Biochemist: The target is a bacterial DRTGG domain-containing protein: MKIKEIAELVEGEIVGAPCDDSYEVVKAFSSDLMSDVLRFSMDETVLITGLCNNQTMRTAEMADLRVVLIGRDKQPDEEMLELAEDSDITIIKSKYSIFKLSGILYDAGIKPLY

The starting antibody Fv, numbered sequentially along each chain, is: VH: QVQLQESGPGLVKPSETLSLTCTVSGGSISIRYRTSGWIRQPPGKGLEWIGSIFSDGDAYYNPSLKSRVTISVDTSKNQFSLKMNSMTAADTAVYYCARRVRYYEKSGGGLRLRRSYYWGQGTLVTVSS VL: QSALTQPPSVSGAPGQRVAISCTGSSANSRDVYYVHWYQQLPRTAPKLLIYGNNRRASGVPDRFSGSQSGTSASLVITGLQPEDEADYFCQSFHAEDFAQVFGTGTKVTVL

A model of the two together, with the target as the first chain:
Amino acid sequence: MKIKEIAELVEGEIVGAPCDDSYEVVKAFSSDLMSDVLRFSMDETVLITGLCNNQTMRTAEMADLRVVLIGRDKQPDEEMLELAEDSDITIIKSKYSIFKLSGILYDAGIKPLY
Amino acid sequence: QVQLQESGPGLVKPSETLSLTCTVSGGSISIRYRTSGWIRQPPGKGLEWIGSIFSDGDAYYNPSLKSRVTISVDTSKNQFSLKMNSMTAADTAVYYCARRVRYYEKSGGGLRLRRSYYWGQGTLVTVSS
Amino acid sequence: QSALTQPPSVSGAPGQRVAISCTGSSANSRDVYYVHWYQQLPRTAPKLLIYGNNRRASGVPDRFSGSQSGTSASLVITGLQPEDEADYFCQSFHAEDFAQVFGTGTKVTVL
Repeated sequence: MKIKEIAELVEGEIVGAPCDDSYEVVKAFSSDLMSDVLRFSMDETVLITGLCNNQTMRTAEMADLRVVLIGRDKQPDEEMLELAEDSDITIIKSKYSIFKLSGILYDAGIKPLY
Repeated sequence: QVQLQESGPGLVKPSETLSLTCTVSGGSISIRYRTSGWIRQPPGKGLEWIGSIFSDGDAYYNPSLKSRVTISVDTSKNQFSLKMNSMTAADTAVYYCARRVRYYEKSGGGLRLRRSYYWGQGTLVTVSS
Repeated sequence: QSALTQPPSVSGAPGQRVAISCTGSSANSRDVYYVHWYQQLPRTAPKLLIYGNNRRASGVPDRFSGSQSGTSASLVITGLQPEDEADYFCQSFHAEDFAQVFGTGTKVTVL
């Protein structure tokens, strides 16, 4: 699934690094615990989280994430957006709860990380 | 290809400050990653992480070294630096700079994110009278 | 500072399989996150082999593989070759402060 398709499904806005039409998301992982994010290889995986701060971007960069889906209508500030762009991380922000975001992607055929 | 080169003194007197600079050269514009760091290796021993710096200039350090280490970046010169105060004989080591780089390769039906971690060749720093 | 524990040395004949373990310094398995593996040939800088537990870096032969299980990580070399004789280091992170920790290192000897 393309980054833009995910954004449409979740009624989200794309911010941060420009999205790449060639990049495909196959899996998803939902967590607000950043130590869990660093436990797994997240190749082709979108992180779904309610955390919206610079630490979220630093953790995403270290975990080699390309796409982060932030729920609960959170707005990244300018520093967070600069970190995302410098790290080539696309952010999708959405009004939906983490459970609803997970459900939407699951129903659309995105696989769980485990 | 991205290349890193350490520069600085090879000999430092006890209690003095070590100052090293890493110059980053080469590579394509697709290399936008700024997390850079310093690692050292005492002769015949293992690797020790000294500290790293994020693209926003926020640095984080090995807790055992934090009180005497400063890492900084000069983006206009494509350089980052290490200062380490109060050097002792125990600080004698090969000092490496390193930089995380992400790039994309074609694989199957799309692009795959790949990671490389480029290291300088290392510079021996001896702490001796 | 707590280093990750690795065996000091392992050896094998050409064609054999060797495995290198990487475990937390105490019973605390949380120190083994998102593990990277490096190869260091004599008098050279380390080179990335495996990142994110199990992903091979560009140009790394598929006889190198990595895995992580909740308490430890492992690097496996199958079809051991003379050029694989080197020091090998694992690396993990403390998630809360991003502190990086290296393993103690393993010398692989090819008989």

Structural biologist: All structures and outcomes here are computed predictions, not measurements.

Biochemist: The first step is VH G110R, in CDR-H3, where Gly110 only grazes target Ser22. Is complex formation predicted to be favoured or disfavoured?

Structural biologist: Favoured, so this becomes the parent, the design to beat. Arg110 forms a salt bridge with target Glu44, probably supplying reach and complementary charge that glycine lacks.

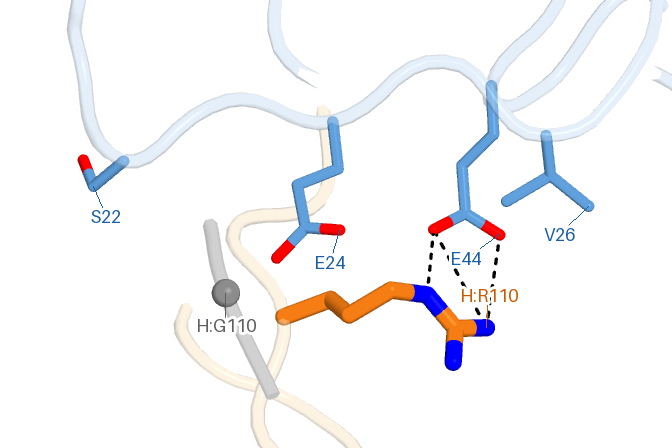
VH G110R near target Ser22, Glu24 and Glu44, with the old side chain gray, the new one orange and target residues blue. In every panel, a dashed line is a polar contact in that particular model; a bond that most other predictions lack is treated as absent in the text.

Biochemist: Next is VH Y104Q + VL Y34W. Tyr104 hydrogen-bonds to target Arg66 and Asp88, while Tyr34, in CDR-L1, nestles against target Leu38, Phe40 and Met62 through Asp64. Does the modelled binder attach better?

Structural biologist: No, far less well, and no reliable pose emerges. Tryptophan may crowd its site, or glutamine may pack poorly; either edit could be responsible.

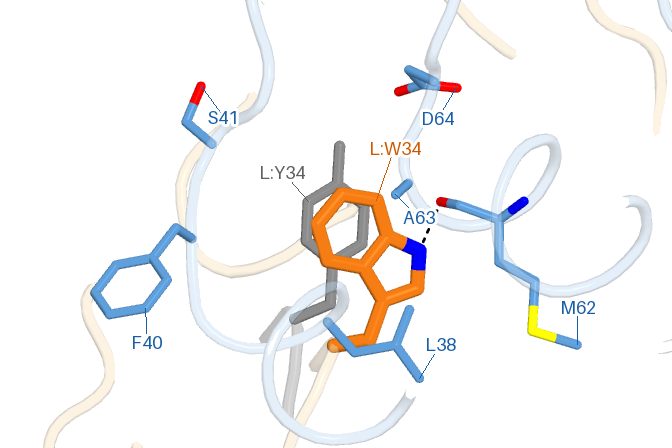
VL Y34W with target Leu38, Phe40, Met62 and Asp64.

Biochemist: VH Leu111 rests against target Ser22. Would L111Y make predicted binding worse or better?

Structural biologist: Worse. Tyr111 still touches Ser22, but VH Tyr104 and Arg112 lose packing on target Asp88 and Glu44, respectively. Perhaps the larger ring displaces the loop.

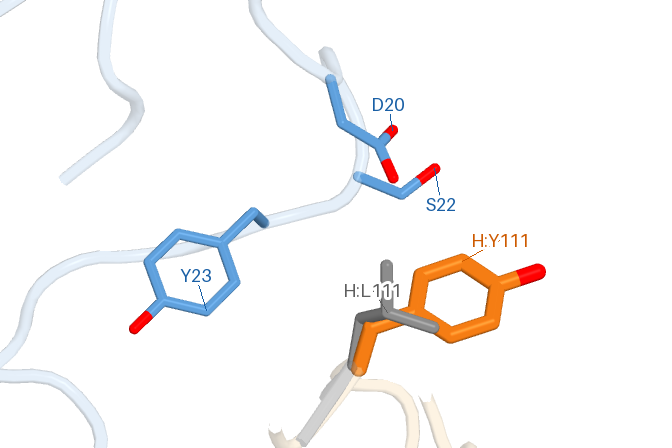
VH L111Y with target Asp20, Ser22 and Tyr23.

Biochemist: VL Y34N removes the ring lying against target Leu38, Phe40 and Met62. How does the computed complex fare?

Structural biologist: It is favoured, and we keep the edit. Asn34 makes a backbone-to-backbone hydrogen bond with target Arg39 and also bonds to the Met62 backbone. A small polar residue may fit better beside these main-chain groups.

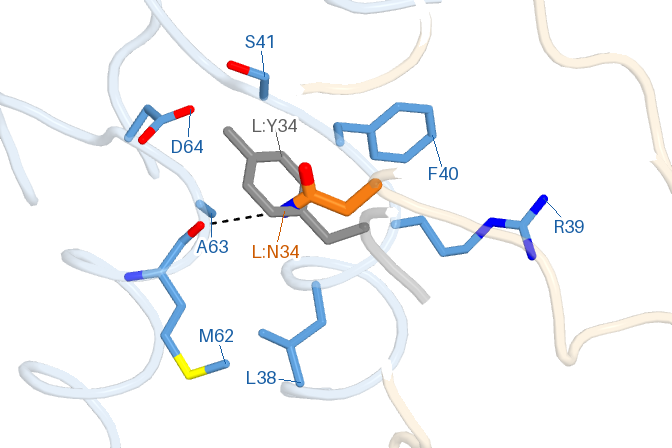
VL Y34N with target Leu38, Arg39, Phe40 and Met62.

Biochemist: VH Arg102 hydrogen-bonds to the backbone of target Leu65. Is attachment expected to improve with R102G?

Structural biologist: No, it is much poorer. Gly102 has no stable contact, and VH Tyr104 loses its hydrogen bonds to target Arg66 and Asp88. The arginine probably anchors this stretch, and glycine may also loosen it.

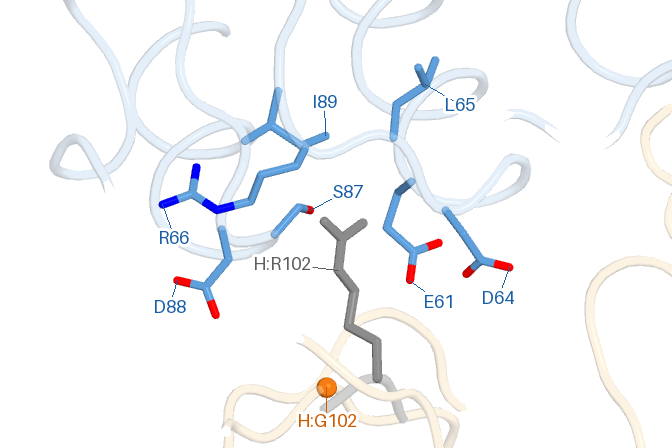
VH R102G with target Glu61, Leu65 and Asp88.

Biochemist: Take VH L113F + VL N53K. Leu113 touches target Asp43 and Asp64; Asn53, in CDR-L2, bonds to the target's Arg39 backbone. Worse or better, by prediction?

Structural biologist: Far worse. Phe113 keeps only Asp64, Lys53 finds no lasting partner, and VL Asn34 loses its bond to Arg39. Extra bulk or a positive charge near Arg39 could be responsible.

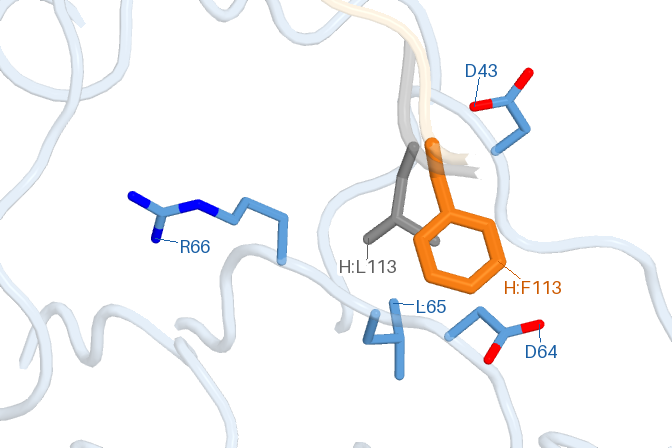
VH L113F with target Asp43, Asp64 and Arg66.

Biochemist: Consider VH R34S + Y104F. Arg34, in CDR-H1, has no consistent target contact, while Tyr104 packs against and bonds to target Arg66 and Asp88. Do the predictions favour the complex?

Structural biologist: They strongly disfavour it. Ser34 stays unengaged, and Phe104 retains the packing without the hydrogen bonds. Losing the hydroxyl may matter, but the serine's effect cannot be separated.

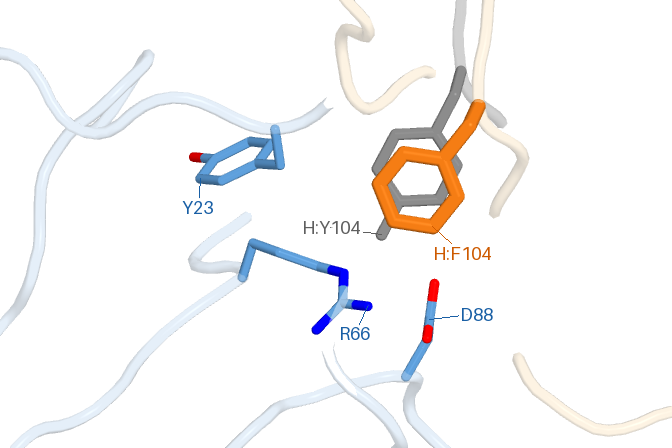
VH Y104F with target Tyr23, Arg66 and Asp88.

Biochemist: In VH R32K + D58F, Arg32 has no regular partner, and Asp58, in CDR-H2, forms a salt bridge with target Arg58. Does the model attach better?

Structural biologist: Yes, and both edits enter the parent. Lys32 pairs with target Glu82 and touches Asp86, while Phe58 lies against Arg58. An aromatic ring can suit arginine's flat cationic group, though either edit might supply the gain.

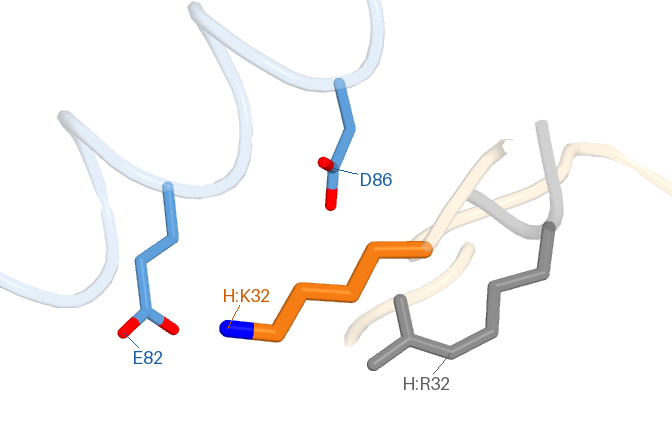
VH R32K with target Glu82 and Asp86, the old binder superimposed on the new pose.

Biochemist: What about VL Y33G + G52K? Tyr33 leans on target Arg39 and Phe40, and Gly52 brushes Ser41. Would modelled binding be worse or better?

Structural biologist: Neither, so the parent stays. Gly33 makes only faint contact. Lys52 gains a salt bridge with target Asp43 as VH Arg112 loses its own, so the changes may cancel.

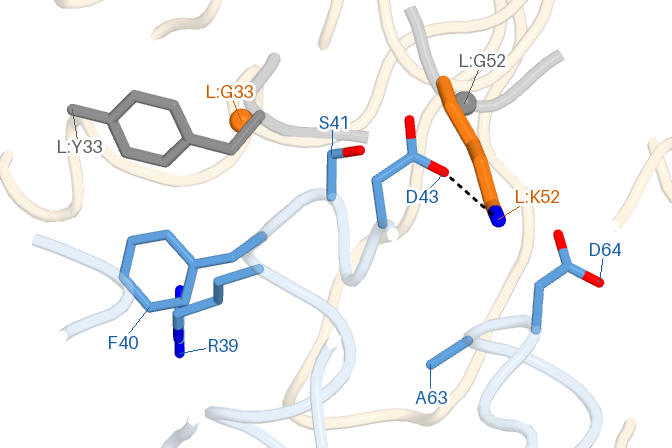
VL Y33G + G52K with target Arg39, Phe40 and Asp43.

Biochemist: VH R110W + R115Y replaces arginines paired with target Glu44 and with Glu61 and Asp64, respectively. Is the predicted complex favoured?

Structural biologist: It is essentially unaffected. Trp110 covers target Ser22, Tyr23 and Glu24, and Tyr115 hydrogen-bonds to Asp64. These contacts may offset the lost salt bridges.

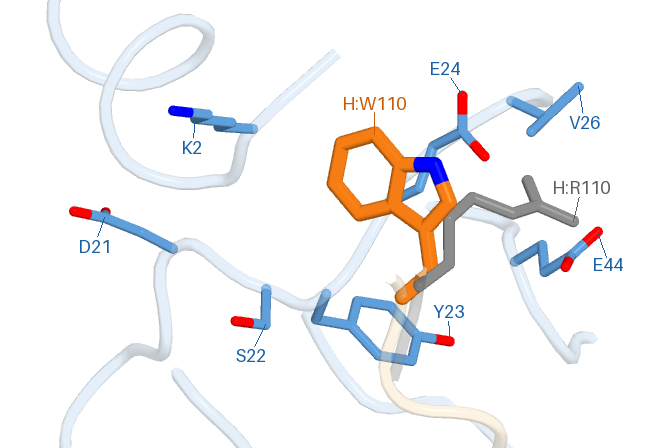
VH R110W with target Ser22, Tyr23, Glu24 and Glu44.

Biochemist: VH Tyr33 sits against target Asp86. Is Y33G expected to attach better?

Structural biologist: No, about as before. Gly33 bonds to Asp86 backbone to backbone, suggesting the ring is dispensable.

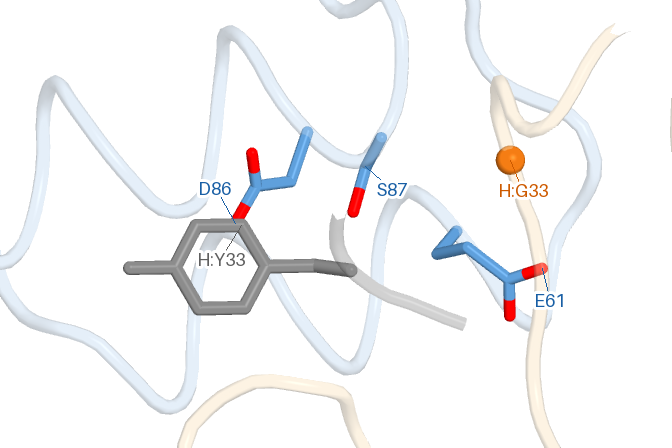
VH Y33G with target Asp86 and Ser87, the old binder superimposed on the new pose.

Biochemist: And VH Y33N + VL N28Q? Tyr33 again touches target Asp86, while Asn28 has no persistent contact. Worse or better in the model?

Structural biologist: Neither. Asn33 makes the same backbone bond as glycine, and Gln28 remains unengaged. Side-chain identity seems to matter little at VH 33.

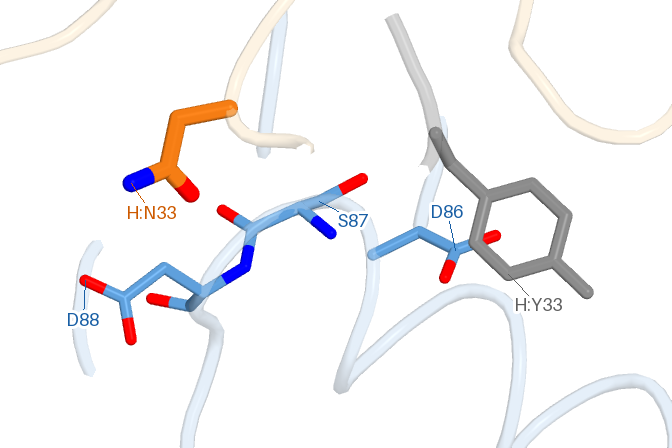
VH Y33N with target Asp86 and Asp88, the old binder superimposed on the new pose.

Biochemist: VH R110T + R115T shortens the arginines that reach target Glu44, Glu61 and Asp64. Is complex formation computed to be favoured or disfavoured?

Structural biologist: Neither. Thr110 merely skims target Ser22, and Thr115 skims Asp64. The contacts don't explain this tolerance, given Arg110's earlier benefit.

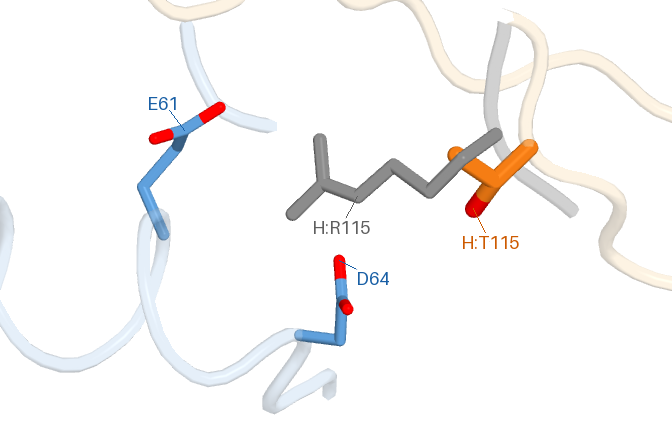
VH R115T with target Glu61 and Asp64.

Biochemist: VH Arg112 forms salt bridges with target Asp43 and Glu44. Does R112K improve predicted attachment?

Structural biologist: No, it is much the same. Lys112 keeps the Glu44 bridge, and VH Arg110 gains one with target Glu24. This acidic patch seems to accept several charge arrangements.

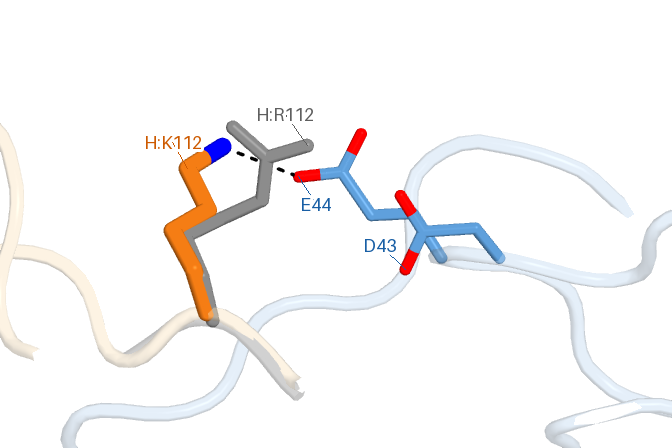
VH R112K with target Asp43 and Glu44.

Biochemist: Now VH R34G + Y104L. Arg34 lacks a stable partner, and Tyr104 still bonds to target Arg66 and Asp88. Would expected binding be worse or better?

Structural biologist: Better, and both edits carry forward. Leu104 packs against target Tyr23 and Arg66, while Gly34 makes no stable contact. So the tyrosine's hydrogen bonds are not indispensable. Leucine may fit better, or glycine may let CDR-H1 adjust; neither is isolated.

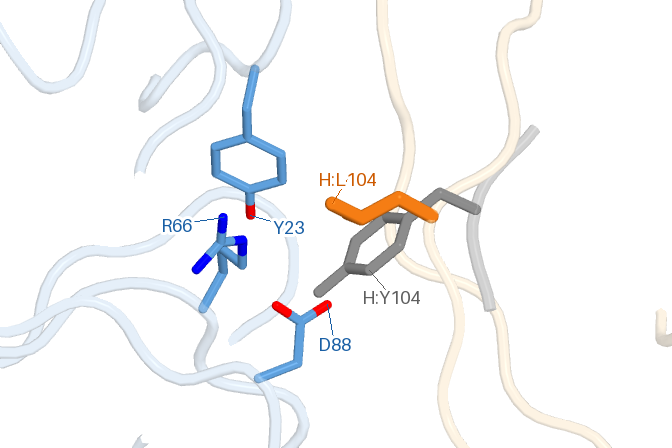
VH Y104L with target Tyr23, Arg66 and Asp88.

Biochemist: VL Tyr33 now touches target Phe40. Does Y33E favour the modelled complex?

Structural biologist: It makes no real difference. Glu33 also lies against Phe40, so this contact apparently needs no aromatic ring.

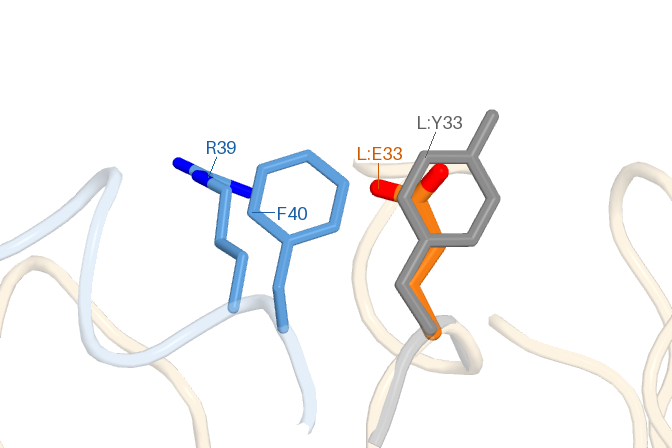
VL Y33E with target Arg39 and Phe40.

Biochemist: Take VL D31S + Y33E, where Asp31 grazes target Arg39 and Tyr33 meets Phe40. Is attachment predicted to improve?

Structural biologist: No, it stays about level. Ser31 hardly touches Arg39. Glu33 gains a salt bridge with that arginine while VL Glu96 loses one, probably an even trade.

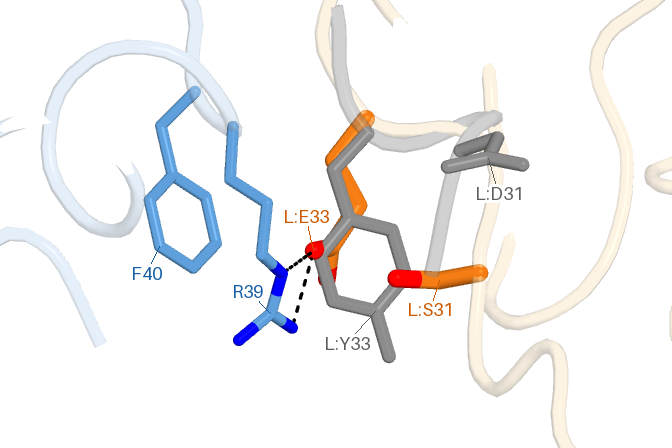
VL D31S + Y33E with target Arg39 and Phe40.

Biochemist: Which design is best overall?

Structural biologist: The one carrying VH R32K + R34G + D58F + Y104L + G110R and VL Y34N. It is predicted to bind far better than the start, with a confidently modelled interface: VH: QVQLQESGPGLVKPSETLSLTCTVSGGSISIKYGTSGWIRQPPGKGLEWIGSIFSDGFAYYNPSLKSRVTISVDTSKNQFSLKMNSMTAADTAVYYCARRVRYLEKSGGRLRLRRSYYWGQGTLVTVSS VL: QSALTQPPSVSGAPGQRVAISCTGSSANSRDVYNVHWYQQLPRTAPKLLIYGNNRRASGVPDRFSGSQSGTSASLVITGLQPEDEADYFCQSFHAEDFAQVFGTGTKVTVL

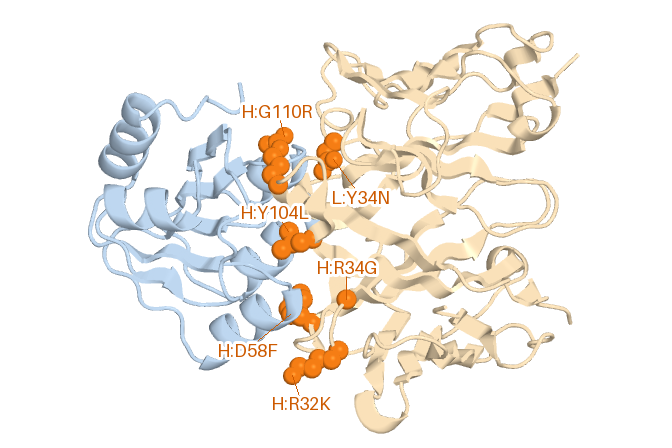
The final complex, with the target pale blue, the binder pale orange and side chains differing from the start as orange spheres.

Biochemist: What does this target want from a binder?

Structural biologist: The predictions favour a positively charged CDR-H3 facing the target's acidic residues. Above all, keep VH Arg102, which reaches the backbone of target Leu65 and Ser87. VH Arg100 and Arg115 meet target Glu61 and Asp64, and Arg110 and Arg112 meet Glu44, though positions 110, 112 and 115 tolerate substitutions.

They also favour small, polar Asn at VL 34 beside the target's Arg39 and Phe40 backbone, and Leu at VH 111. In the best design, aromatics at VH 54, 58 and 60 and VL 93 and 98 cover the surface around target Leu38, Arg58 and Met62. VH Lys32 with Phe58, and Gly34 with Leu104, are supported only as pairs. Position 33 is permissive in both chains.

Avoid glycine at VH 102 and tyrosine at VH 111. Be wary, too, of VH Y104Q + VL Y34W, VH L113F + VL N53K and VH R34S + Y104F, each predicted to weaken binding greatly.